# Reshaping a minibinder against a flavin reductase

An aromatic phenylalanine side chain, set on a strand near helices and loops rich in charged residues, marked this site on a flavin reductase family protein from a Chloroflexota bacterium. All structures and outcomes here were computed by a prediction model, and none was checked experimentally.

Target sequence: MPASQSLAVDISMTPEAADPPRALEVFKEAMASLASGVAVVTGVDPESGPCGMTVTSIASYSAKPPSVIVCVDESTRSYRGMTEGDYFAVHLLSEDQPDVARLFATKVDDKFEKCECVAGPHGLQLIAGSLATLICRRSFVTTHGDHAIVIGTVVDGSVEDRQPLVYWRREFSGRR

Starting 78-residue binder: QSPAERAREIAERNGDDADRVLDEWEELFSEHGGKFDDEVAAVILSYADTVEELGEDDDDFDMEGFEFFVAGARYQLR

Computed backbone of the complex, before any changes:
């Protein structure tokens, strides 16, 4: 029997873009136009201990139970702490904290030595001076593409009478 | 050598490698306690467009981290 041609799947795909795709350009412009708060999430890596990263994509997930959602890129150094640790904290930054936002967006190793941080429950490091702090128990993790989706149930926290640090069009702003 | 002179030297010595400029500016930031004075912020801003242009051509460049870094410098000087 001649080979029935095996169903060879041609997995050769046109490179993602010889030119930048229109969707990517629209996505970047649209997301820059979405005003957001600025947050630092902190977690605990089972092997290396406290970790943290600046995000602008933190959102409420549900009130039943009180919960938040954050997406974490596989390539970040906080990935393991955020996806494997039992708890994480969310710090909504105040207008006085642009340096904290910058610090937790860097790749340097000793971030918690460079900010006003305090020991929190469950091995977490907490950022002082924030507008709000949420202590979250991780309740759901899944991966899709190059990101993990992490949902946490809010189990404790505080809110302060402070003005937020805002990010819009790639610039920080506040009420000052 | 002042931190501002170092920030300028970093940009000029590594002027064809946006990743290295950003990495070294981040290390300088860390060495100074996660803060820059206004003079350093001004130096970073004077090179920001050039570094961004180079980084746009580098798929591995941390553009989001760079944008936060620059946003902080602008906010500081407003």
């Amino acid at each position: 029997m001649p080979a029935s041609q095996s169903l060879a799947v041609d997995i050769s795909m046109t490179p993602e873009a010889a030119d930048p795709p229109r969707a990517l350009e629209v996505f970047k412009e649209a997301m820059a136009s979405l005003a957001s708060g600025v947050a630092v999430v902190t977690g605990v890596d089972p092997e290396s201990g406290p970790c943290g990263m600046t995000v602008t994509s933190i959102a409420s997930y549900s009130a039943k139970p009180p919960s938040v959602i954050v997406c974490v890129d596989e390539s970040t150094r906080s990935y393991r702490g955020m996806t494997e640790g039992d708890y994480f904290a969310v710090h909504l930054l105040s207008e006085d904290q642009p340096d904290v936002a910058r610090l937790f967006a860097t790749k340097v190793d000793d971030k918690f030595e460079k900010c006003e941080c305090v020991a929190g429950p469950h091995g977490l490091q907490l950022i002082a001076g924030s507008l709000a702090t949420l202590i979250c128990r991780r309740s759901f993790v899944t991966t899709h593409g190059d990101h993990a989706i992490v949902i946490g149930t809010v189990v404790d926290g505080s809110v302060e009478d402070r003005q937020p640090l805002v990010y819009w069009r790639r610039e920080f702003s506040g009420r000052r | 050598q002042s931190p501002a002179e170092r920030a300028r030297e970093i940009a000029e010595r590594n002027g064809d490698d946006a990743d290295r400029v950003l990495d070294e500016w981040e290390e300088l930031f860390s060495e100074h306690g996660g803060k820059f004075d206004d003079e350093v912020a001004a130096v970073i801003l004077s090179y920001a467009d050039t570094v961004e242009e180079l980084g746009e051509d580098d798929d591995d460049f941390d553009m989001e981290g760079f944008e936060f870094f620059v946003a902080g410098a602008r906010y500081q000087l407003r």

That phenylalanine was the target's F172, and the binder's helix 4 lay against it through F68, A71 and Y75. The binder's helix 2 ran from the target's D99, R102 and L103 to the loop carrying T106, K107 and V108. Each step made replacements in the running best, initially the starting binder.

## Step 1: S30H and G72L

In the S30H and G72L variant, the predicted interaction was greatly weakened. On helix 2, H30 kept serine's contact with the target's V108, reached K114 and hydrogen-bonded to D110. On helix 4, G72 had only grazed the target's R102 and F172, whereas L72 pressed against both, plus P98 and A101. The binder's E26 lost its hydrogen bond to the target's K107 backbone, so the added bulk may have shifted the fit.

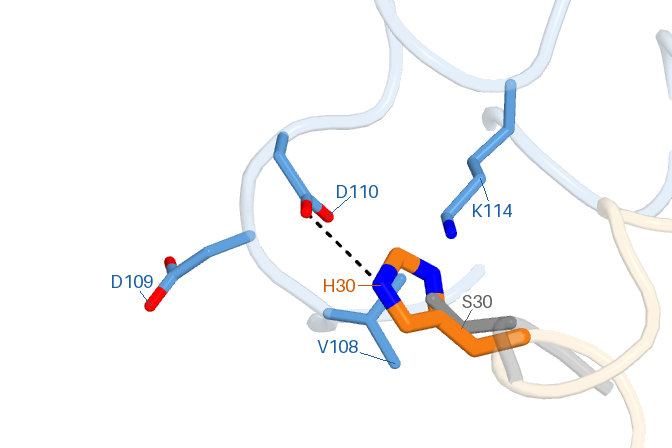
S30H near the target's V108, D110 and K114, with the old side chain gray, the new one orange and target residues blue. In every panel, a dashed line is a polar contact in that particular model; a bond that most other predictions lack is treated as absent in the text.

## Step 2: E26M and R78K

Under E26M and R78K, the modelled interaction was essentially unaffected. On helix 2, methionine still rested on the target's T106 but gave up glutamate's hydrogen bond to K107. At the binder's tail, K78 traded arginine's like-charge approach to the target's R176 for a hydrogen bond to the F172 backbone. Neither replacement was kept.

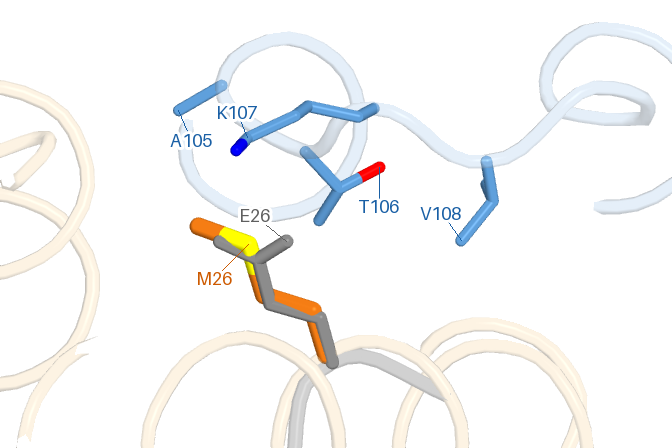
E26M beside the target's T106 and K107.

## Step 3: E26L and E27A

With E26L and E27A applied, predicted binding was sharply reduced. L26 touched the target's T106 without bonding to K107, and A27 lost glutamate's faint contact with V108. Methionine had lost the same bond without net harm, so these contacts did not explain the drop.

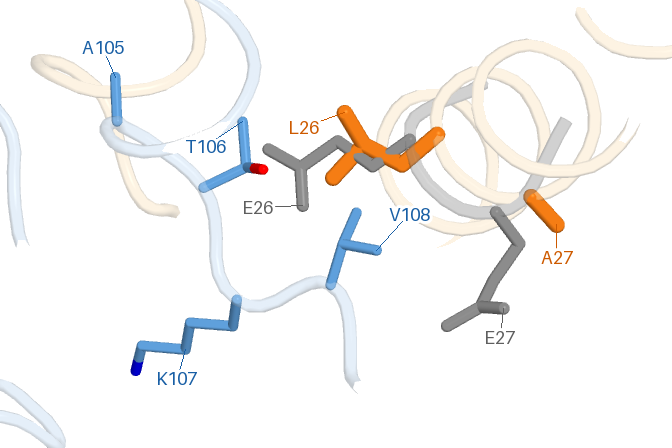
E26L and E27A by the target's T106, K107 and V108.

## Step 4: S30H

S30H alone left predicted affinity about as it was, and was not kept. Histidine again added the target's K114 to the V108 contact, this time bonding to the D109 backbone. This tolerance pointed to G72L, alone or in combination, as the likelier problem in step 1.

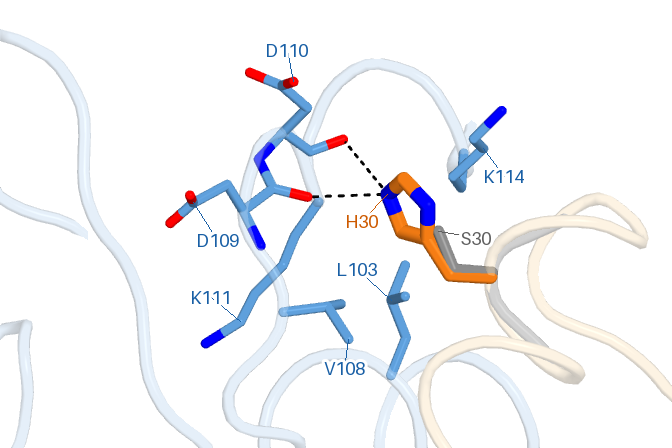
S30H among the target's V108, D109 and K114.

## Step 5: E26A

E26A left the binder's computed hold tighter, giving a new running best. Alanine kept the target's T106 contact and dropped the K107 hydrogen bond, which was evidently dispensable. The binder's F69 gained contact with the target's R102, but it had also done so in steps 2 and 3, so the cause remained uncertain.

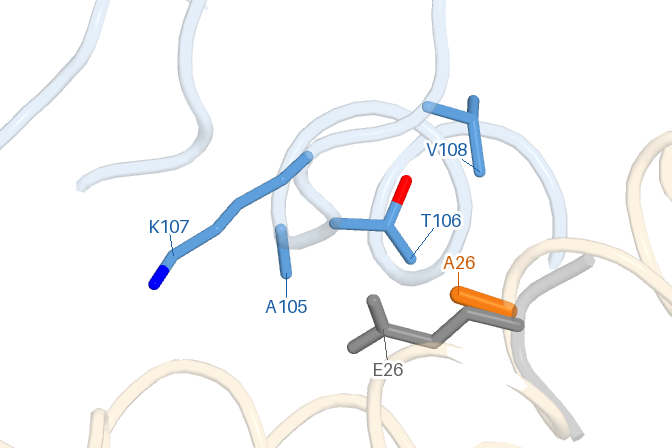
E26A next to the target's T106 and K107.

## Step 6: A26L

In the A26L variant, the modelled interaction was much weaker. Leucine met the target's T106 as alanine had, but the binder's F69 lost T106 and its S30 lost a backbone hydrogen bond to K114. Together with step 3, this suggested that leucine's branched bulk sat poorly against this loop.

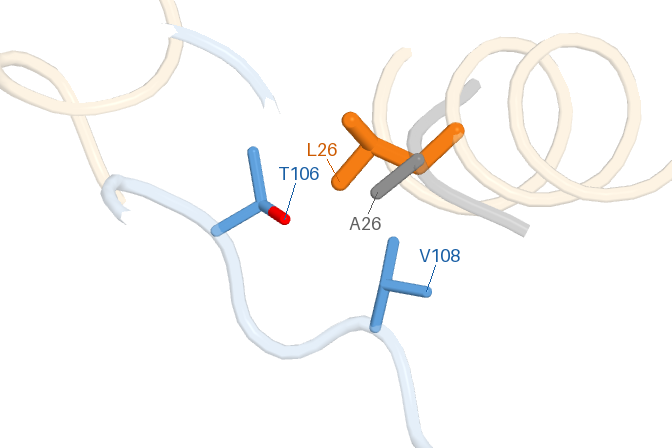
A26L with the target's T106 and V108.

## Step 7: A7L and A73T

Under A7L and A73T, the predicted interaction was strongly disfavoured. Position 7, on helix 1, had no stable target contact before or after, and position 73, on helix 4, still only brushed R102. Despite new contacts elsewhere, the binder's F29 came away from the target's D99, R102 and L103. Leucine may have disturbed the binder's own fold, though neither replacement was isolated.

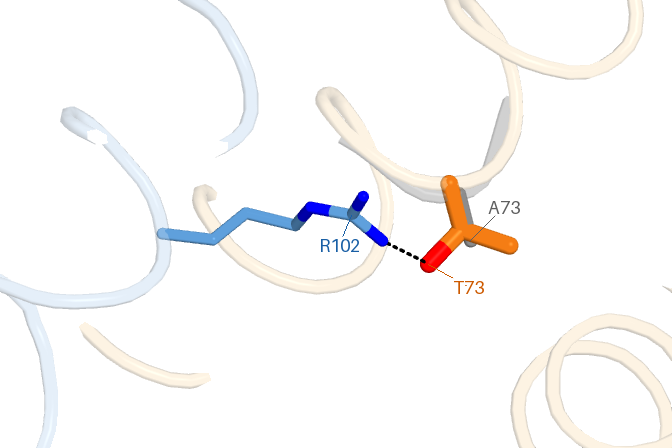
A73T near the target's R102.

## Step 8: G65S and G72A

With G65S and G72A applied, binding was predicted to be maintained, and neither was kept. On helix 4, S65 turned glycine's slight touch on the target's A105 into closer contact and a hydrogen bond to its backbone. A72 settled a methyl group against the target's P98, R102 and F172, which apparently had room for it.

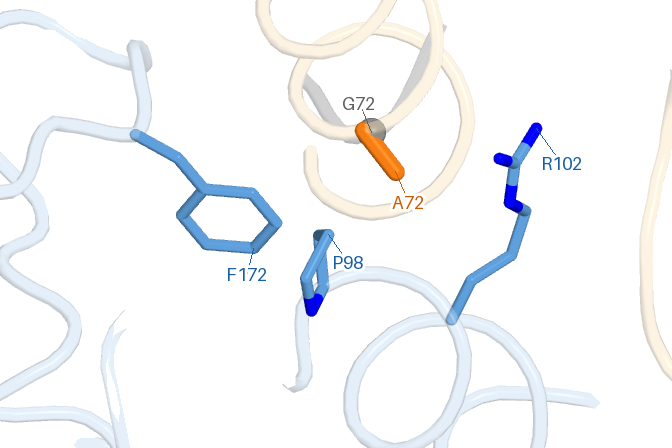
G72A against the target's P98, R102 and F172.

## Step 9: A26K and E67R

A26K and E67R greatly lowered predicted affinity. K26 stayed on the target's T106 and hydrogen-bonded to the A105 backbone. On helix 4, R67 replaced a salt bridge to the target's R170 with neighbouring positive charges. Repulsion was a plausible cause, though lysine also brought positive charge toward the loop bearing K107.

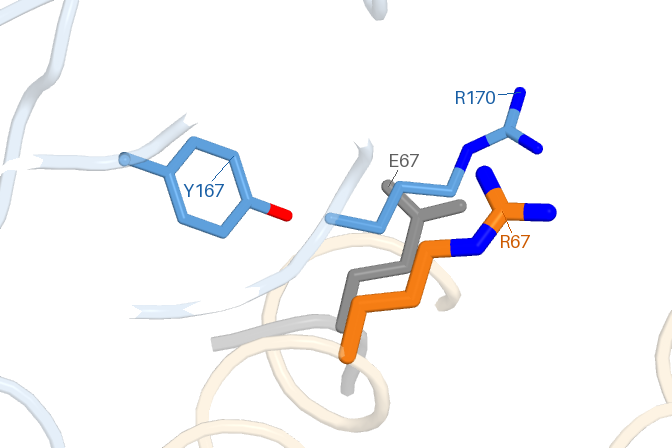
E67R beside the target's Y167 and R170.

## Step 10: G34I and R74A

G34I and R74A left the computed hold far looser, with no reliable bound arrangement from which to read new contacts. Previously, the binder's loop residue G34 had skimmed the target's D99 and K114, and R74 on helix 4 had leaned on E171. The loop may have needed glycine's flexibility, but the two effects could not be separated.

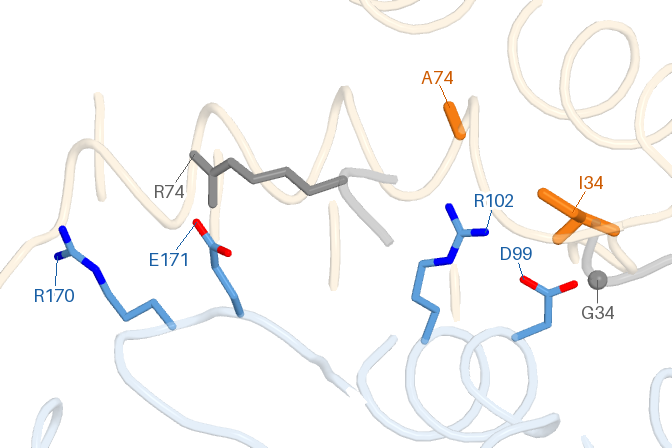
R74A and G34I laid onto the earlier design's pose, with the target's D99, R102, R170 and E171.

## Step 11: G72A and A73T

In the G72A and A73T variant, the predicted interaction was strengthened, and it became the running best. A72 again nestled against the target's P98, R102 and F172, while T73 now hydrogen-bonded to R102, which alanine had hardly reached. The binder's D19 and K35 gained salt bridges to the target's K107 and D99, respectively. Neither replacement had brought a gain in its earlier pairing, so they may have worked together.

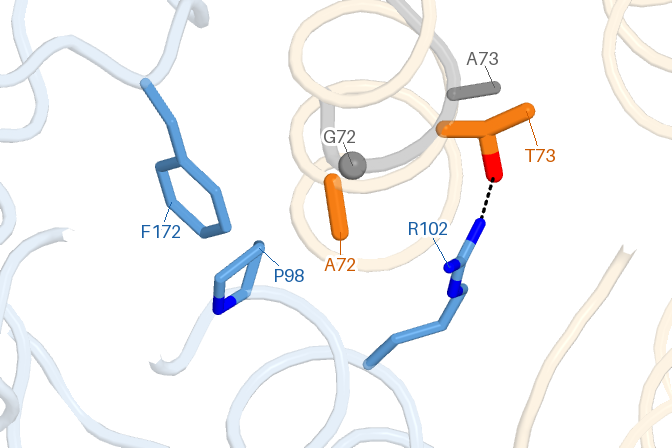
G72A and A73T facing the target's P98, R102 and F172.

## Step 12: V43A and T73A

Under V43A and T73A, the modelled interaction was heavily disfavoured. A73 lacked the hydroxyl that had bonded to the target's R102, and the binder's D19 lost its salt bridge. Position 43, on helix 3, had no lasting target contact either way, but shrinking it could have loosened the binder's core.

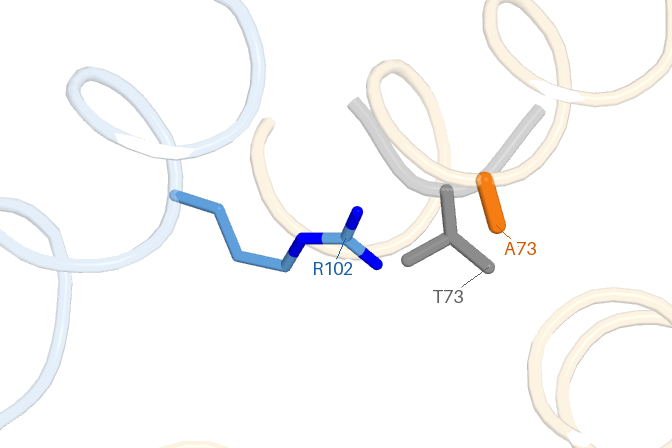
T73A near the target's R102.

## Step 13: G34L and A72L

With G34L and A72L applied, predicted binding fell steeply, and the binder could not be placed with confidence. The replacements removed the loop glycine and the methyl lying against the target's P98, R102 and F172. Both positions had fared badly with bulky residues in other pairings, so either could have been responsible.

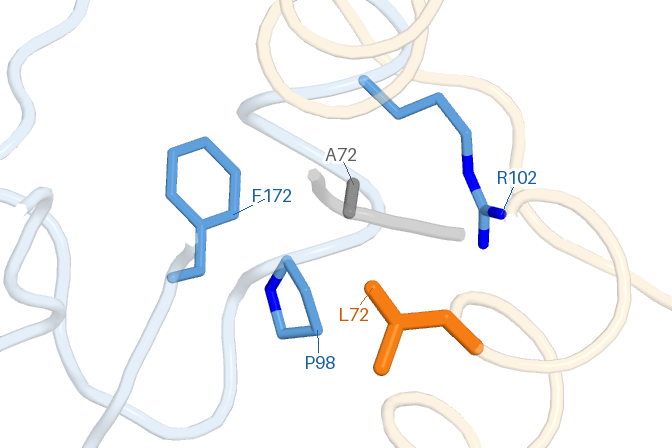
A72L laid onto the earlier design's pose, with the target's P98, R102 and F172.

## Step 14: E27D and R74K

E27D and R74K left expected affinity roughly unchanged, and were not kept. Both preserved charge at the interface's edge: D27 grazed the target's V108 as glutamate had, and K74 brushed E171 while losing arginine's faint touch on R170.

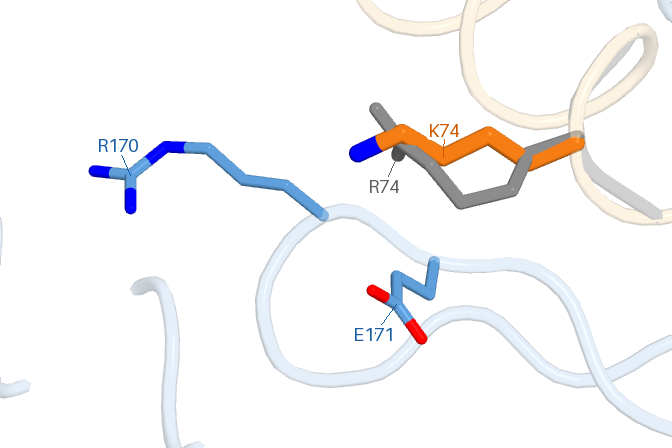
R74K by the target's R170 and E171.

## Step 15: E67Q

E67Q left the computed hold much as it was, and was not kept. Neutral glutamine gave up the salt bridge to the target's R170 and only skirted that residue and Y167. If E67R contributed to the drop in step 9, repulsion was therefore a likelier reason than the missing bridge.

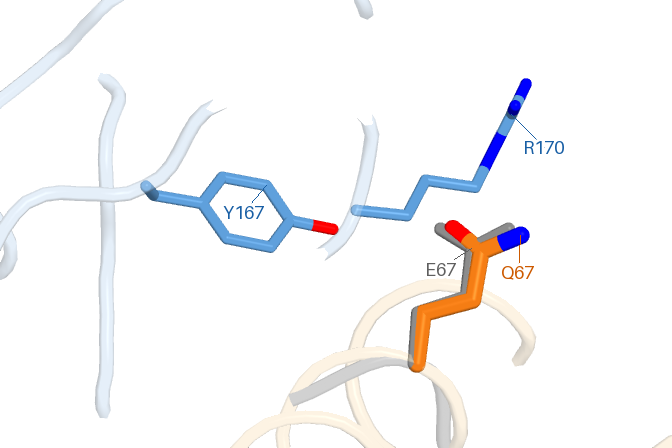
E67Q near the target's Y167 and R170.

## Step 16: Y75E

In the Y75E variant, the predicted interaction was weakened. On helix 4, tyrosine had spread across the target's P98, L165, F172 and S173 and hydrogen-bonded to the E95 backbone. Glutamate retained only P98, and its charged, smaller side chain probably suited this largely nonpolar patch poorly.

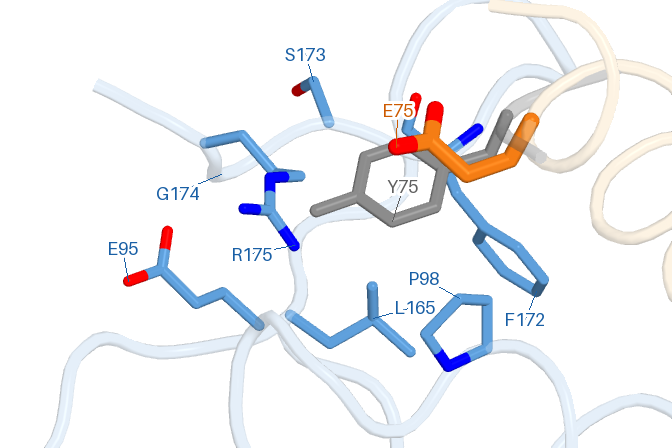
Y75E amid the target's E95, P98, L165, F172 and S173.

## Step 17: A26E and F36L

Under A26E and F36L, the modelled interaction was favoured, making this the running best. E26 kept the target's T106 contact and restored the K107 backbone bond. In the binder's loop, L36 lay against the target's R102, which phenylalanine had scarcely met. The binder's F29 gained T106, although its D19 lost the salt bridge. Since alanine had beaten glutamate in step 5, F36L was the likelier contributor, but it was never tested alone.

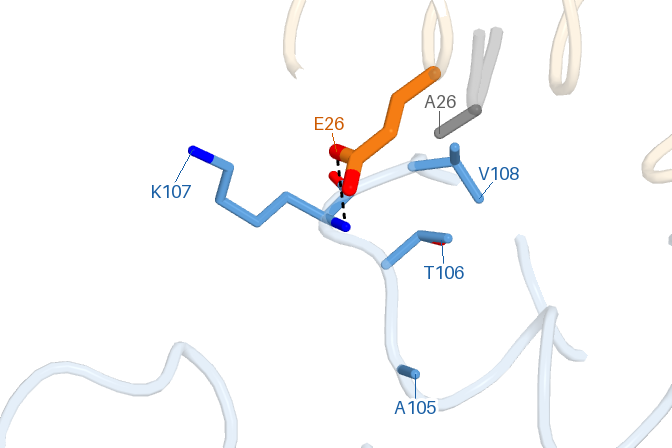
A26E beside the target's T106 and K107.

## Step 18: L36R

With L36R applied, predicted binding was reduced. R36 made no steady contact where leucine had rested on the target's R102, perhaps because the two arginines repelled each other. Contacts around the target's K107 rearranged, and the binder's F29 lost L103.

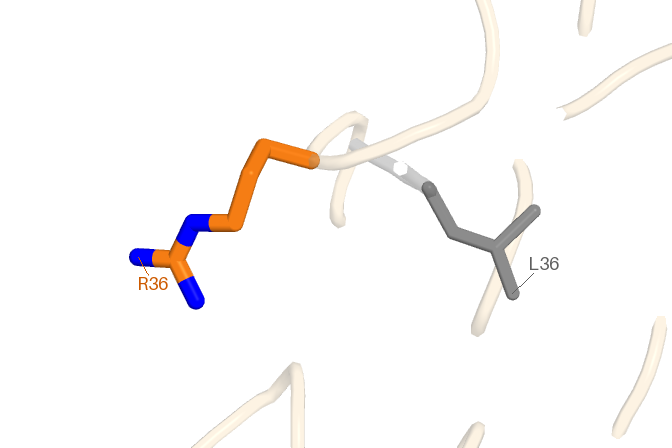
L36R with the old binder laid onto the new pose, and no target residue near enough to be drawn.

## The resulting design

The best design overall came from step 17. It differed from the start by F36L, G72A and A73T, and was predicted to bind far better, with a confidently modelled interface.

Final sequence: QSPAERAREIAERNGDDADRVLDEWEELFSEHGGKLDDEVAAVILSYADTVEELGEDDDDFDMEGFEFFVAATRYQLR

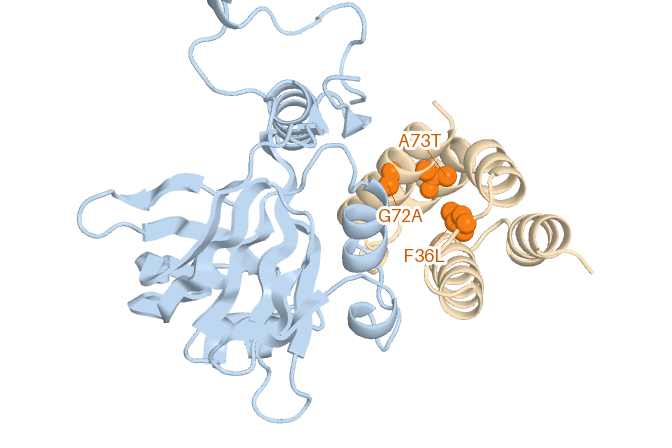
The whole final complex, with the target pale blue, the binder pale orange and side chains that differ from the start as orange spheres.

## What the target wanted

The predictions favoured a helix 4 that surrounded the target's F172 with aromatic and small side chains. The binder's F68, never varied, also covered T54, T56, A105 and Y167, while Y75 spanned P98 and L165, with A71 and A72 between them.

Around the target's R102, they favoured nonpolar contact from the binder's F29, L36 and F69, with hydrogen bonds from T73 and Q76. Along the target's T106–V108 loop, the binder's D23 paired with K107, and alanine or glutamate served at position 26. Opposite the target's R170, position 67 could be acidic or neutral.

The predictions argued directly against leucine at binder position 26, arginine at 36 and glutamate at 75. Paired replacements also cautioned, less certainly, against bulk at 34 or 72, positive charge at 67, and disturbing positions 7 and 43 away from the interface.